# A nanobody against the nickel metallochaperone HypA

The starting design is a nanobody (VHH) of 125 residues with no settled position on its target, the hydrogenase maturation nickel metallochaperone HypA from Spirochaetales. All complexes described here are computed models, and the binding outcomes are predictions drawn from them, not measurements.

Target sequence: MHELGIMMHIVETVETFARDQGVEKIKTLVLQVGEESPVVPQYLKACYPAAVDGTTLQDTELAIEIIPGRDFLIKEIIAC

Starting nanobody: QVQLVESGGGSVQAGGSLRLSCAASGKDTDFLLMGWFRQAPGKEREGVAALETDDGRTYYADSVKGRFTVSLDNAKNTVYLQMNSLKPEDTALYYCAALKFKITLRLRPSWYQYWGQGTQVTVSA

Predicted starting complex, target first:
Amino acid sequence: MHELGIMMHIVETVETFARDQGVEKIKTLVLQVGEESPVVPQYLKACYPAAVDGTTLQDTELAIEIIPGRDFLIKEIIAC
Amino acid sequence: QVQLVESGGGSVQAGGSLRLSCAASGKDTDFLLMGWFRQAPGKEREGVAALETDDGRTYYADSVKGRFTVSLDNAKNTVYLQMNSLKPEDTALYYCAALKFKITLRLRPSWYQYWGQGTQVTVSA
């Protein structure tokens, strides 16, 4: 449940960023998750379809990179 | 609804100091990243400093490192920018901005969702 709320906020942030940059379609959303982060990548992936349903990211791929430390970050979007 | 309100701008001579404040008020003010941005006439808005509210990490543009300090008062939901050794090239409209998530490029203005109206800083030679 918490991971769904996290993903929904991320999707909103990414939609706003893409709109401001004039990007109509996003191919890939790239997140970085720290090895020591309480956020679990498997749970993020499980929540992702529900979080993007009905949004401009509905067809956007999710890519997760593992990094050292505790951080959880939005790294970038890759446009089509 | 969220409001960010900057204050503390003004005119100073080169070498002087100013302290900017940004008070956050309203519903849903749990920001993870707060930052200061500036825009000089005819230039694009640029990042100055940012602070991660959960661990206190700070980030600075190269042009202000060692001169500017960003800090947070959690009890007042207020972020500050202490600006020392000011130069004429620091003249700009300074904006406070906030984001509910961390990003890799913390000084990139296009990611930030919440913005103040800005406060003018003018540094004369």
């Amino acid at each position: 449940m918490h991971e769904l709320g996290i993903m929904m906020h991320i999707v909103e942030t990414v939609e706003t960023f893409a709109r401001d940059q004039g990007v109509e379609k996003i191919k890939t959303l790239v997140l970085q998750v720290g090895e020591e982060s309480p956020v679990v990548p498997q749970y993020l992936k499980a929540c992702y379809p529900a979080a993007v349903d009905g949004t401009t990211l509905q067809d956007t791929e999710l890519a997760i990179e593992i990094i050292p430390g505790r951080d959880f970050l939005i790294k970038e979007i890759i446009a089509c | 609804q969220v409001q960010l309100v900057e204050s503390g701008g003004g005119s100073v001579q080169a070498g002087g100091s100013l302290r900017l404040s940004c008070a956050a008020s309203g519903k849903d003010t749990d920001f993870l990243l707060m930052g200061w941005f500036r825009q000089a006439p005819g230039k694009e808005r640029e990042g100055v400093a940012a602070l991660e509210t959960d661990d206190g990490r700070t980030y600075y543009a190269d042009s202000v490192k060692g001169r500017f300090t960003v800090s947070l008062d959690n009890a007042k939901n207020t972020v500050y920018l202490q600006m020392n050794s000011l130069k004429p090239e620091d003249t700009a409209l300074y904006y406070c901005a906030a984001l509910k998530f961390k990003i890799t490029l913390r000084l990139r203005p296009s990611w930030y969702q919440y913005w103040g109206q800005g406060t003018q800083v003018t540094v004369s030679a």

Residues are numbered sequentially along each chain, not by an antibody scheme. Each variant alters the parent, meaning the best nanobody so far, and is compared with it. CDR2 and CDR3 are the nanobody's second and third antigen-binding loops.

## 1. Arg57→Asn and Thr104→Phe

Arg57→Asn removes a positive charge from CDR2, while Thr104→Phe puts an aromatic ring in CDR3. With the parent's placement uncertain, neither original residue has known partners on the target. The predicted effect is negative, and the starting design remains the parent. The variant has no reliable placement either, and the two changes cannot be judged separately.

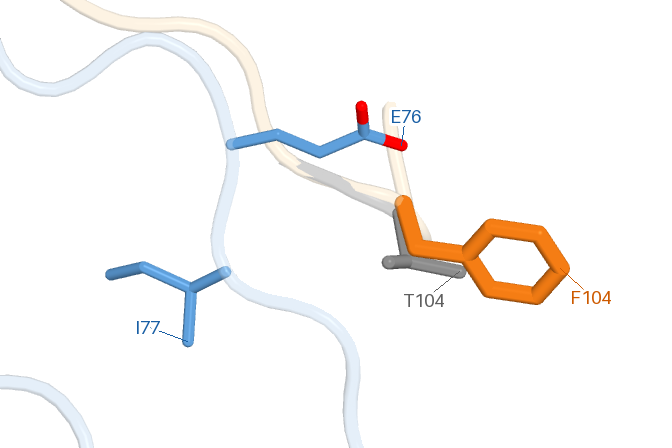
Thr104→Phe near target Glu76 and Ile77, with the parent laid onto the variant's pose, the old side chain gray, the new one orange and target residues blue. Here and below, any dashes link polar atoms that lie close in one sampled model; the text counts only contacts that most of the models share.

## 2. Phe101→Arg and Ile103→Phe

Two hydrophobic CDR3 residues without established contacts change together: Phe101→Arg introduces a charge, and Ile103→Phe adds bulk. The pair is expected to hurt. No dependable complex emerges. Losing the nonpolar ring at 101 may be costly, though the larger residue at 103 could also be responsible.

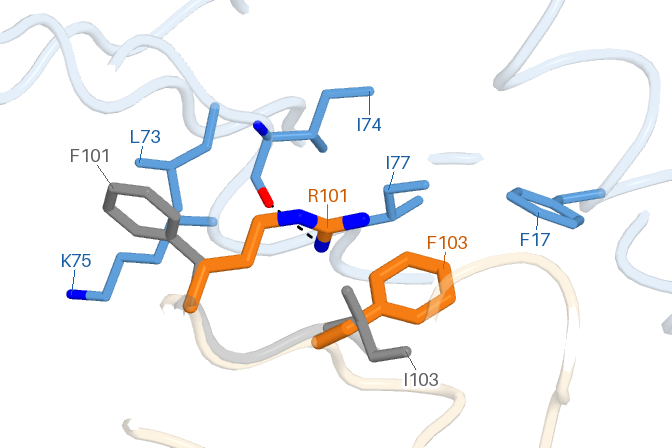
Phe101→Arg and Ile103→Phe, shown with target Phe17, Leu73, Ile74, Lys75 and Ile77.

## 3. Thr104→Val and Ser110→Asp

Thr104→Val exchanges a hydroxyl for a methyl while keeping the branched shape, and Ser110→Asp adds a negative charge farther along CDR3. What the threonine and serine touch is unresolved. Together the changes have a negative predicted effect. The nanobody still lacks a defined site, and this comparison alone cannot apportion the loss.

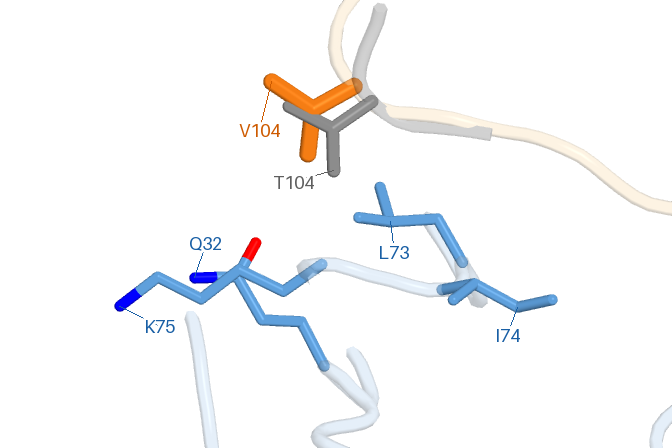
Thr104→Val beside target Gln32, Leu73, Ile74 and Lys75.

## 4. Asp55→Lys

Asp55→Lys reverses the charge of a CDR2 residue that has no identifiable partner. This is expected to hurt. Docking stays ambiguous, so contacts offer no explanation. Aspartate often stabilizes tight turns, and the cost might lie in the shape of the loop as much as in its charge.

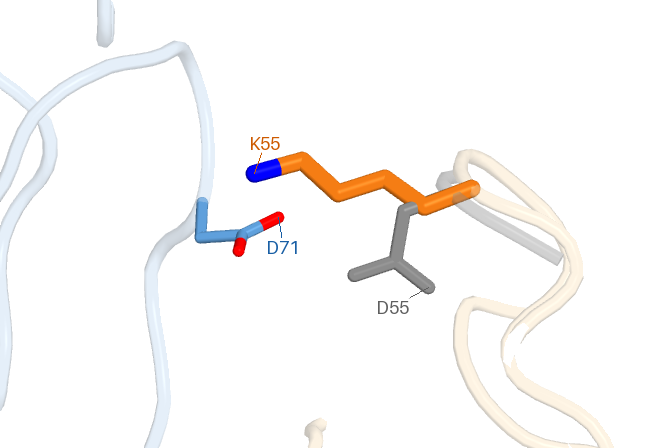
Asp55→Lys, drawn with target Asp71.

## 5. Ser110→Asp

Ser110→Asp now appears alone, replacing a small, neutral CDR3 side chain whose surroundings are uncertain. The predicted effect is negative, so the aspartate may also account for the result of variant 3. Its contacts cannot be assigned, but a carboxylate is harder to strip of water than a hydroxyl, which could matter if this position is partly buried.

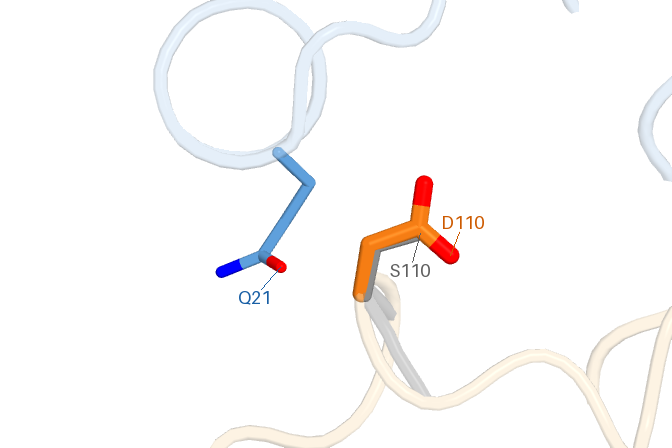
Ser110→Asp next to target Gln21.

## 6. Phe101→Asn

In CDR3, Phe101→Asn trades an aromatic ring of unknown contacts for a smaller, neutral amide. The trade is expected to hurt. The model again fails to settle, but the result suggests that the size or hydrophobic character of the ring is useful.

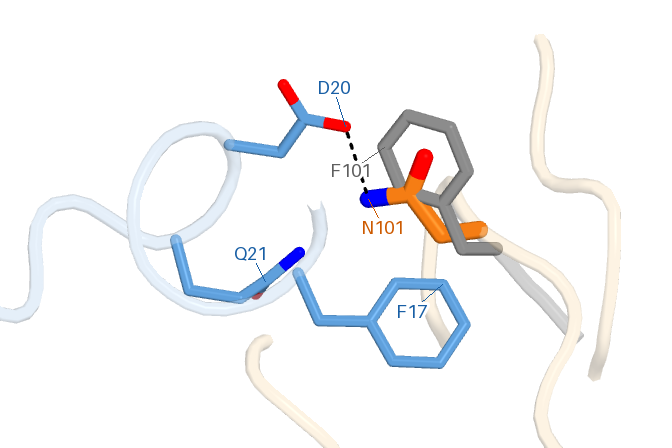
Phe101→Asn with target Phe17, Asp20 and Gln21.

## 7. Phe101→Asp

Phe101→Asp puts a short acid in place of the same ring, whose partners remain undefined. Its predicted effect is negative, and no clear interface forms. Since the similarly shaped but neutral asparagine also loses ground, removal of the ring is a simpler explanation than the added charge.

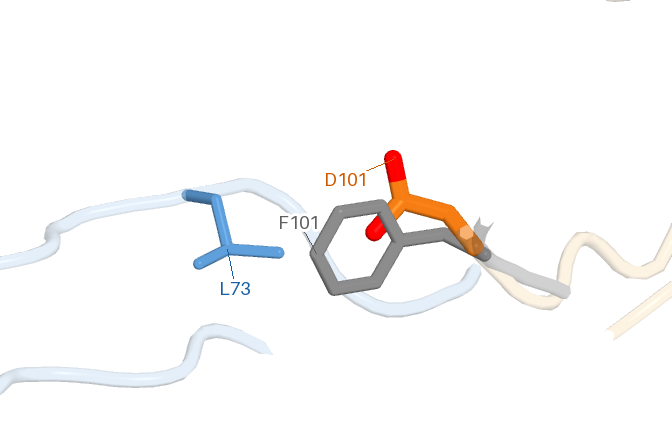
Phe101→Asp alongside target Leu73.

## 8. Phe101→Arg and Thr104→Asp

Phe101→Arg and Thr104→Asp bring opposite charges into a stretch of CDR3 with no assigned target contacts. The combination is expected to hurt. Its position on HypA is doubtful. This stretch may tolerate charged replacements poorly, although the pair does not show how much each contributes.

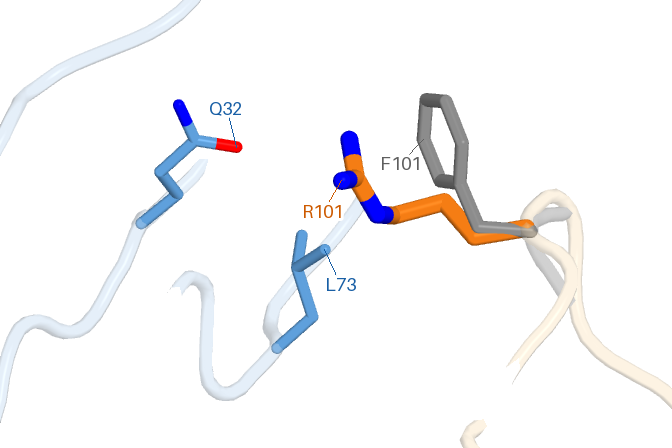
Phe101→Arg, shown with target Gln32 and Leu73.

## 9. Thr104→Leu and Trp111→Ile

Thr104→Leu enlarges one CDR3 side chain, and Trp111→Ile shrinks another while keeping it hydrophobic. Neither parent residue can be placed against the target with confidence. The predicted effect is negative. The variant is likewise unplaced, leaving extra bulk at 104 and loss of the broad indole surface at 111 as possible causes.

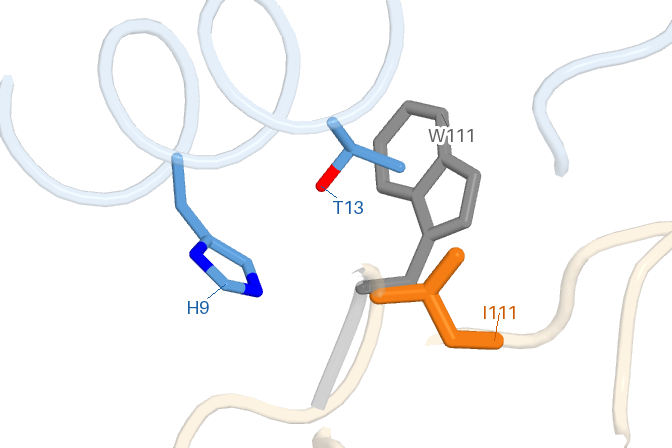
Trp111→Ile near target His9 and Thr13.

## 10. Thr104→Asp

Thr104→Asp is made by itself, converting a CDR3 threonine without known partners into an acid. This change is expected to hurt. No trustworthy contacts appear, but the single substitution shows that aspartate is disfavored here even with nanobody Phe101 intact, perhaps because of its charge.

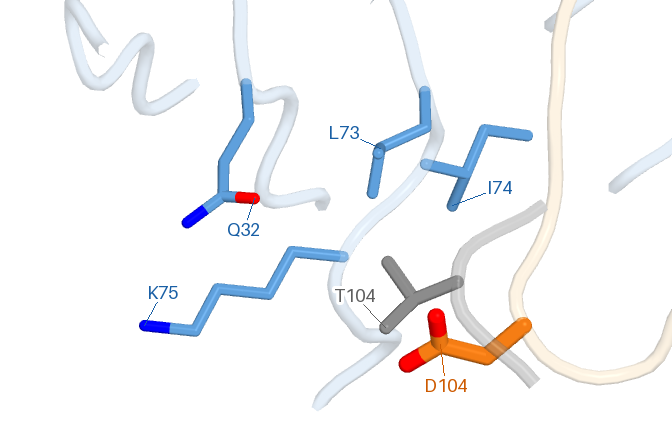
Thr104→Asp with target Gln32, Leu73, Ile74 and Lys75.

## 11. Arg106→Asn and Ser110→Val

Arg106→Asn shortens and neutralizes one CDR3 residue, while Ser110→Val removes the hydroxyl of another. The parent gives no firm contacts for either. For the pair, the predicted effect is negative. The binding mode remains unclear, and either the lost charge or the lost hydrogen-bonding group could be at fault.

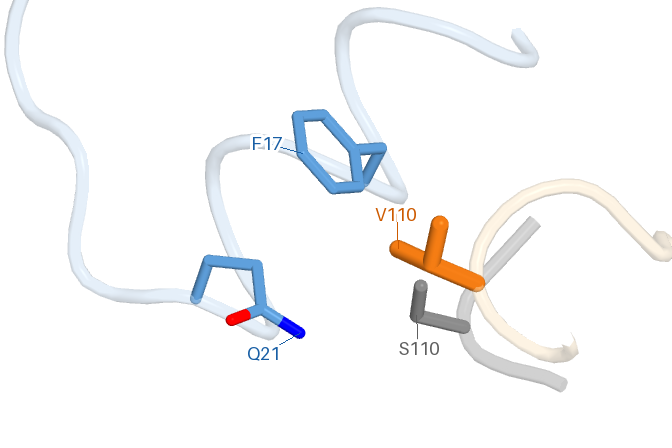
Ser110→Val beside target Phe17 and Gln21.

## 12. Phe101→Ser

Phe101→Ser reduces the CDR3 phenylalanine, still without a defined partner, to a small polar residue. It is expected to hurt, and the complex stays unresolved. Serine, asparagine and aspartate each fare worse as single changes, which supports the inference that this position needs substantial nonpolar surface.

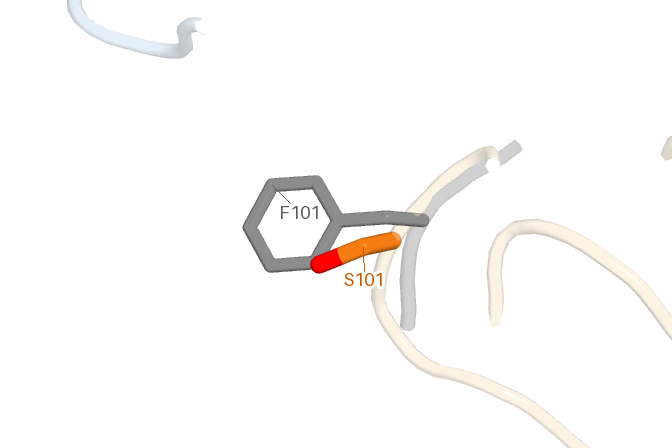
Phe101→Ser, with no target residue close enough to be drawn.

## 13. Lys102→Arg

Lys102→Arg keeps a positive charge in CDR3 but spreads it over a flat guanidinium group. The lysine's contacts are undetermined. The predicted effect is negative despite the chemical similarity. With neither nanobody reliably positioned, the structures do not say why.

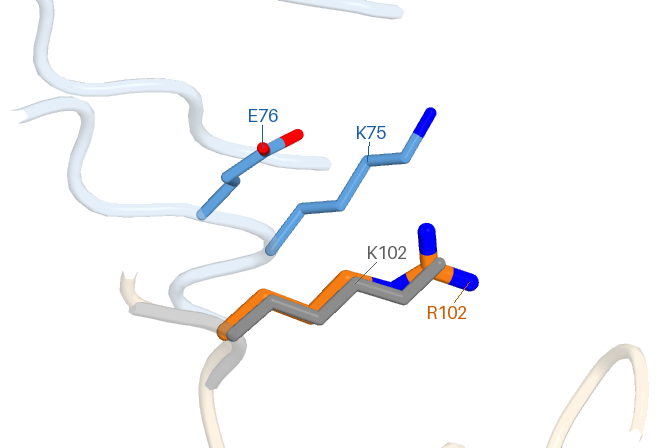
Lys102→Arg near target Lys75 and Glu76.

## 14. Arg106→Tyr

Arg106→Tyr replaces a flexible CDR3 cation, with no established partner, by a neutral aromatic side chain. The replacement is expected to hurt, leaving the starting design as parent. No definite pose results. Taken with variant 11, the outcome suggests that the charge or reach of arginine has value here.

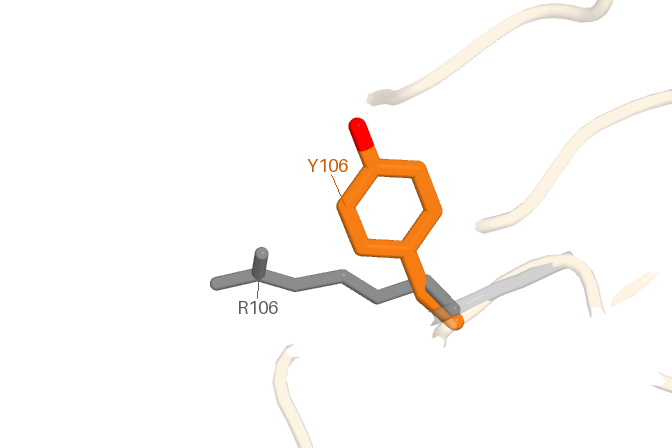
Arg106→Tyr, with no target residue within drawing range.

## 15. Thr104→Ala

Thr104→Ala trims the CDR3 threonine, whose contacts are undefined, to a methyl side chain. The change is expected to help, and this variant becomes the parent.

The nanobody now has an interpretable position. Its Ala104 makes a backbone-to-backbone hydrogen bond with target Ile74 and rests against target Lys75, both in a β-strand. Main-chain pairing requires close approach, which a small side chain plausibly permits. That reading fits the losses with phenylalanine, valine, leucine and aspartate, all larger than alanine, although of these only aspartate is tested alone.

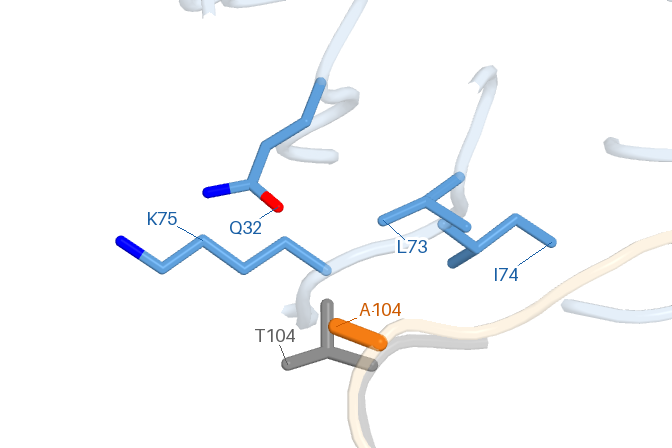
Thr104→Ala beside target Gln32, Leu73, Ile74 and Lys75.

## 16. Leu105→Glu and Gln113→Val

Leu105→Glu and Gln113→Val are made in CDR3 of the parent carrying Ala104. The leucine has no persistent target contact, whereas the glutamine lies against target Thr13, in a helix, and hydrogen-bonds to it. The predicted effect is strongly positive, and both changes pass into the new parent.

Nanobody Glu105 only grazes target Lys75. Val113 gives up the hydrogen bond and sits against target Glu12 and Thr16. Elsewhere, nanobody Leu99, Lys100 and Phe101 gain packing with target Thr13, His9 and Phe72, respectively. Nanobody Asp55 is no longer near the like charge of target Asp71, while nanobody Ala104 and Trp111 lose their respective packing with target Lys75 and Thr13.

These shifts suggest that the loop reseats itself. A compact valine may fit the helix surface better than glutamine, and the glutamate may add a weak attraction to the target lysine. Neither change is isolated, so the credit belongs to the pair.

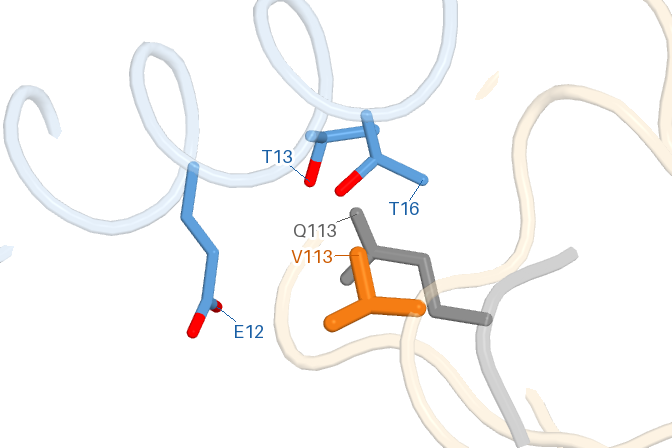
Gln113→Val with target Glu12, Thr13 and Thr16.

## 17. Leu99→Met and Arg106→Thr

Leu99→Met alters a CDR3 residue that lies against target Thr13. Arg106→Thr shortens another that forms a salt bridge with target Asp71 and leans on target Leu73. Together they are expected to hurt greatly, and neither is kept.

Met99 makes only marginal contact with target Thr13, and Thr106 has no lasting partner. Nanobody Lys102 takes up a salt bridge with target Asp71, but nanobody Asp55 again comes close to that acid. Nanobody Phe101 also loses its packing with target Ile6, Phe72 and Leu73, and meets target His9 instead. Losing the arginine probably helps unseat the loop, consistent with the other replacements at 106, although the methionine may share the blame.

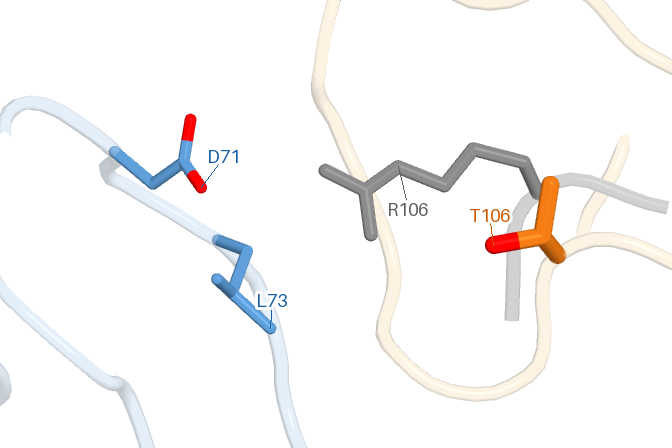
Arg106→Thr next to target Asp71 and Leu73.

## 18. Arg108→Lys

Arg108→Lys preserves the charge of a CDR3 residue that rests on target Phe17. The predicted effect is essentially neutral, and the parent keeps its arginine. Lysine lies against the same ring, suggesting that either long, positively charged side chain can supply this contact.

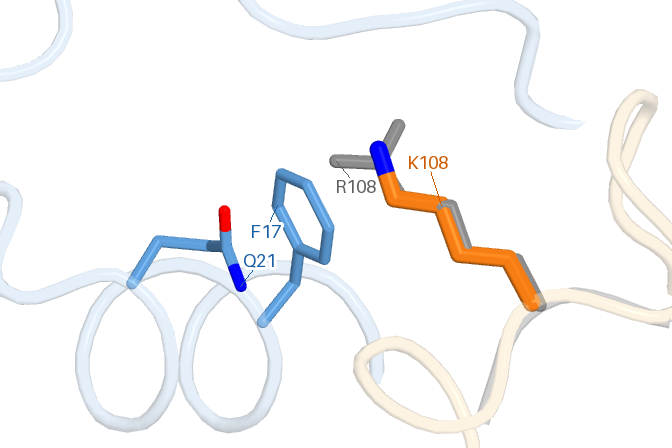
Arg108→Lys near target Phe17 and Gln21.

## The resulting design

The best design is variant 16, which carries Thr104→Ala, Leu105→Glu and Gln113→Val. Relative to the start, the predicted effect is large and positive, and the interface is modeled with confidence.

Final nanobody: QVQLVESGGGSVQAGGSLRLSCAASGKDTDFLLMGWFRQAPGKEREGVAALETDDGRTYYADSVKGRFTVSLDNAKNTVYLQMNSLKPEDTALYYCAALKFKIAERLRPSWYVYWGQGTQVTVSA

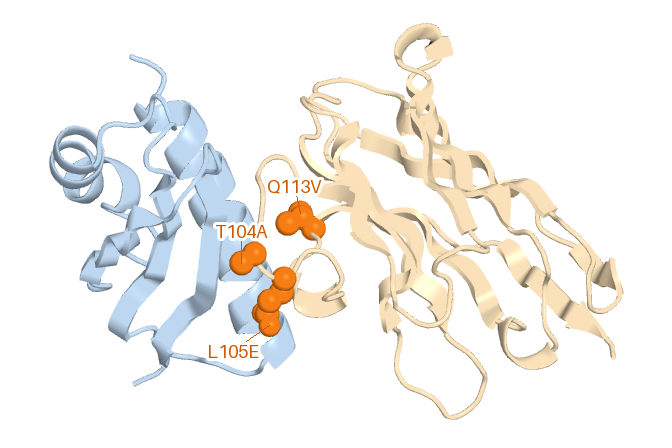
The whole final complex, with the target pale blue, the nanobody pale orange and side chains that differ from the start as orange spheres.

## What HypA asks of a binder

The predictions favor a CDR3 that spans the target's helical face, from Ile6 to Gln21, and its strand beginning at Phe72. Nanobody Lys102 and Ala104 form main-chain hydrogen bonds with target Ile74, against which nanobody Ile103 also packs. Alanine is the preferred residue among those tried at 104, probably because it is small.

Aromatic side chains bridge helix and strand. Nanobody Phe101 meets target Ile6, Ile10, Phe72, Leu73 and Ile74, while nanobody Trp111 covers target Val14, Phe17, Ile74 and Glu76. These largely nonpolar surroundings appear to call for large hydrophobic rings.

At target Asp71, the models favor positive partners: nanobody Arg57 and Arg106 both form salt bridges there, although nanobody Glu52 remains nearby as a like charge. Adding positive charge is no general remedy, as Asp55→Lys shows in the starting design.

Along the helix, nanobody Leu99 and Val113 provide aliphatic packing, with the valine favored in combination with Glu105. The small, polar Ser110 of the nanobody hydrogen-bonds to target Asp20 and Gln21, and its Tyr114 to target Glu12. Position 108 accepts arginine or lysine against target Phe17.

In the nanobody, the predictions argue against polar replacements for Phe101, aspartate at 104 or 110, arginine at 102 and removal of Arg106. Bulky residues at 104 and loss of Trp111 or Arg57 also look unfavorable, though that evidence comes only from paired changes in a design without a settled pose.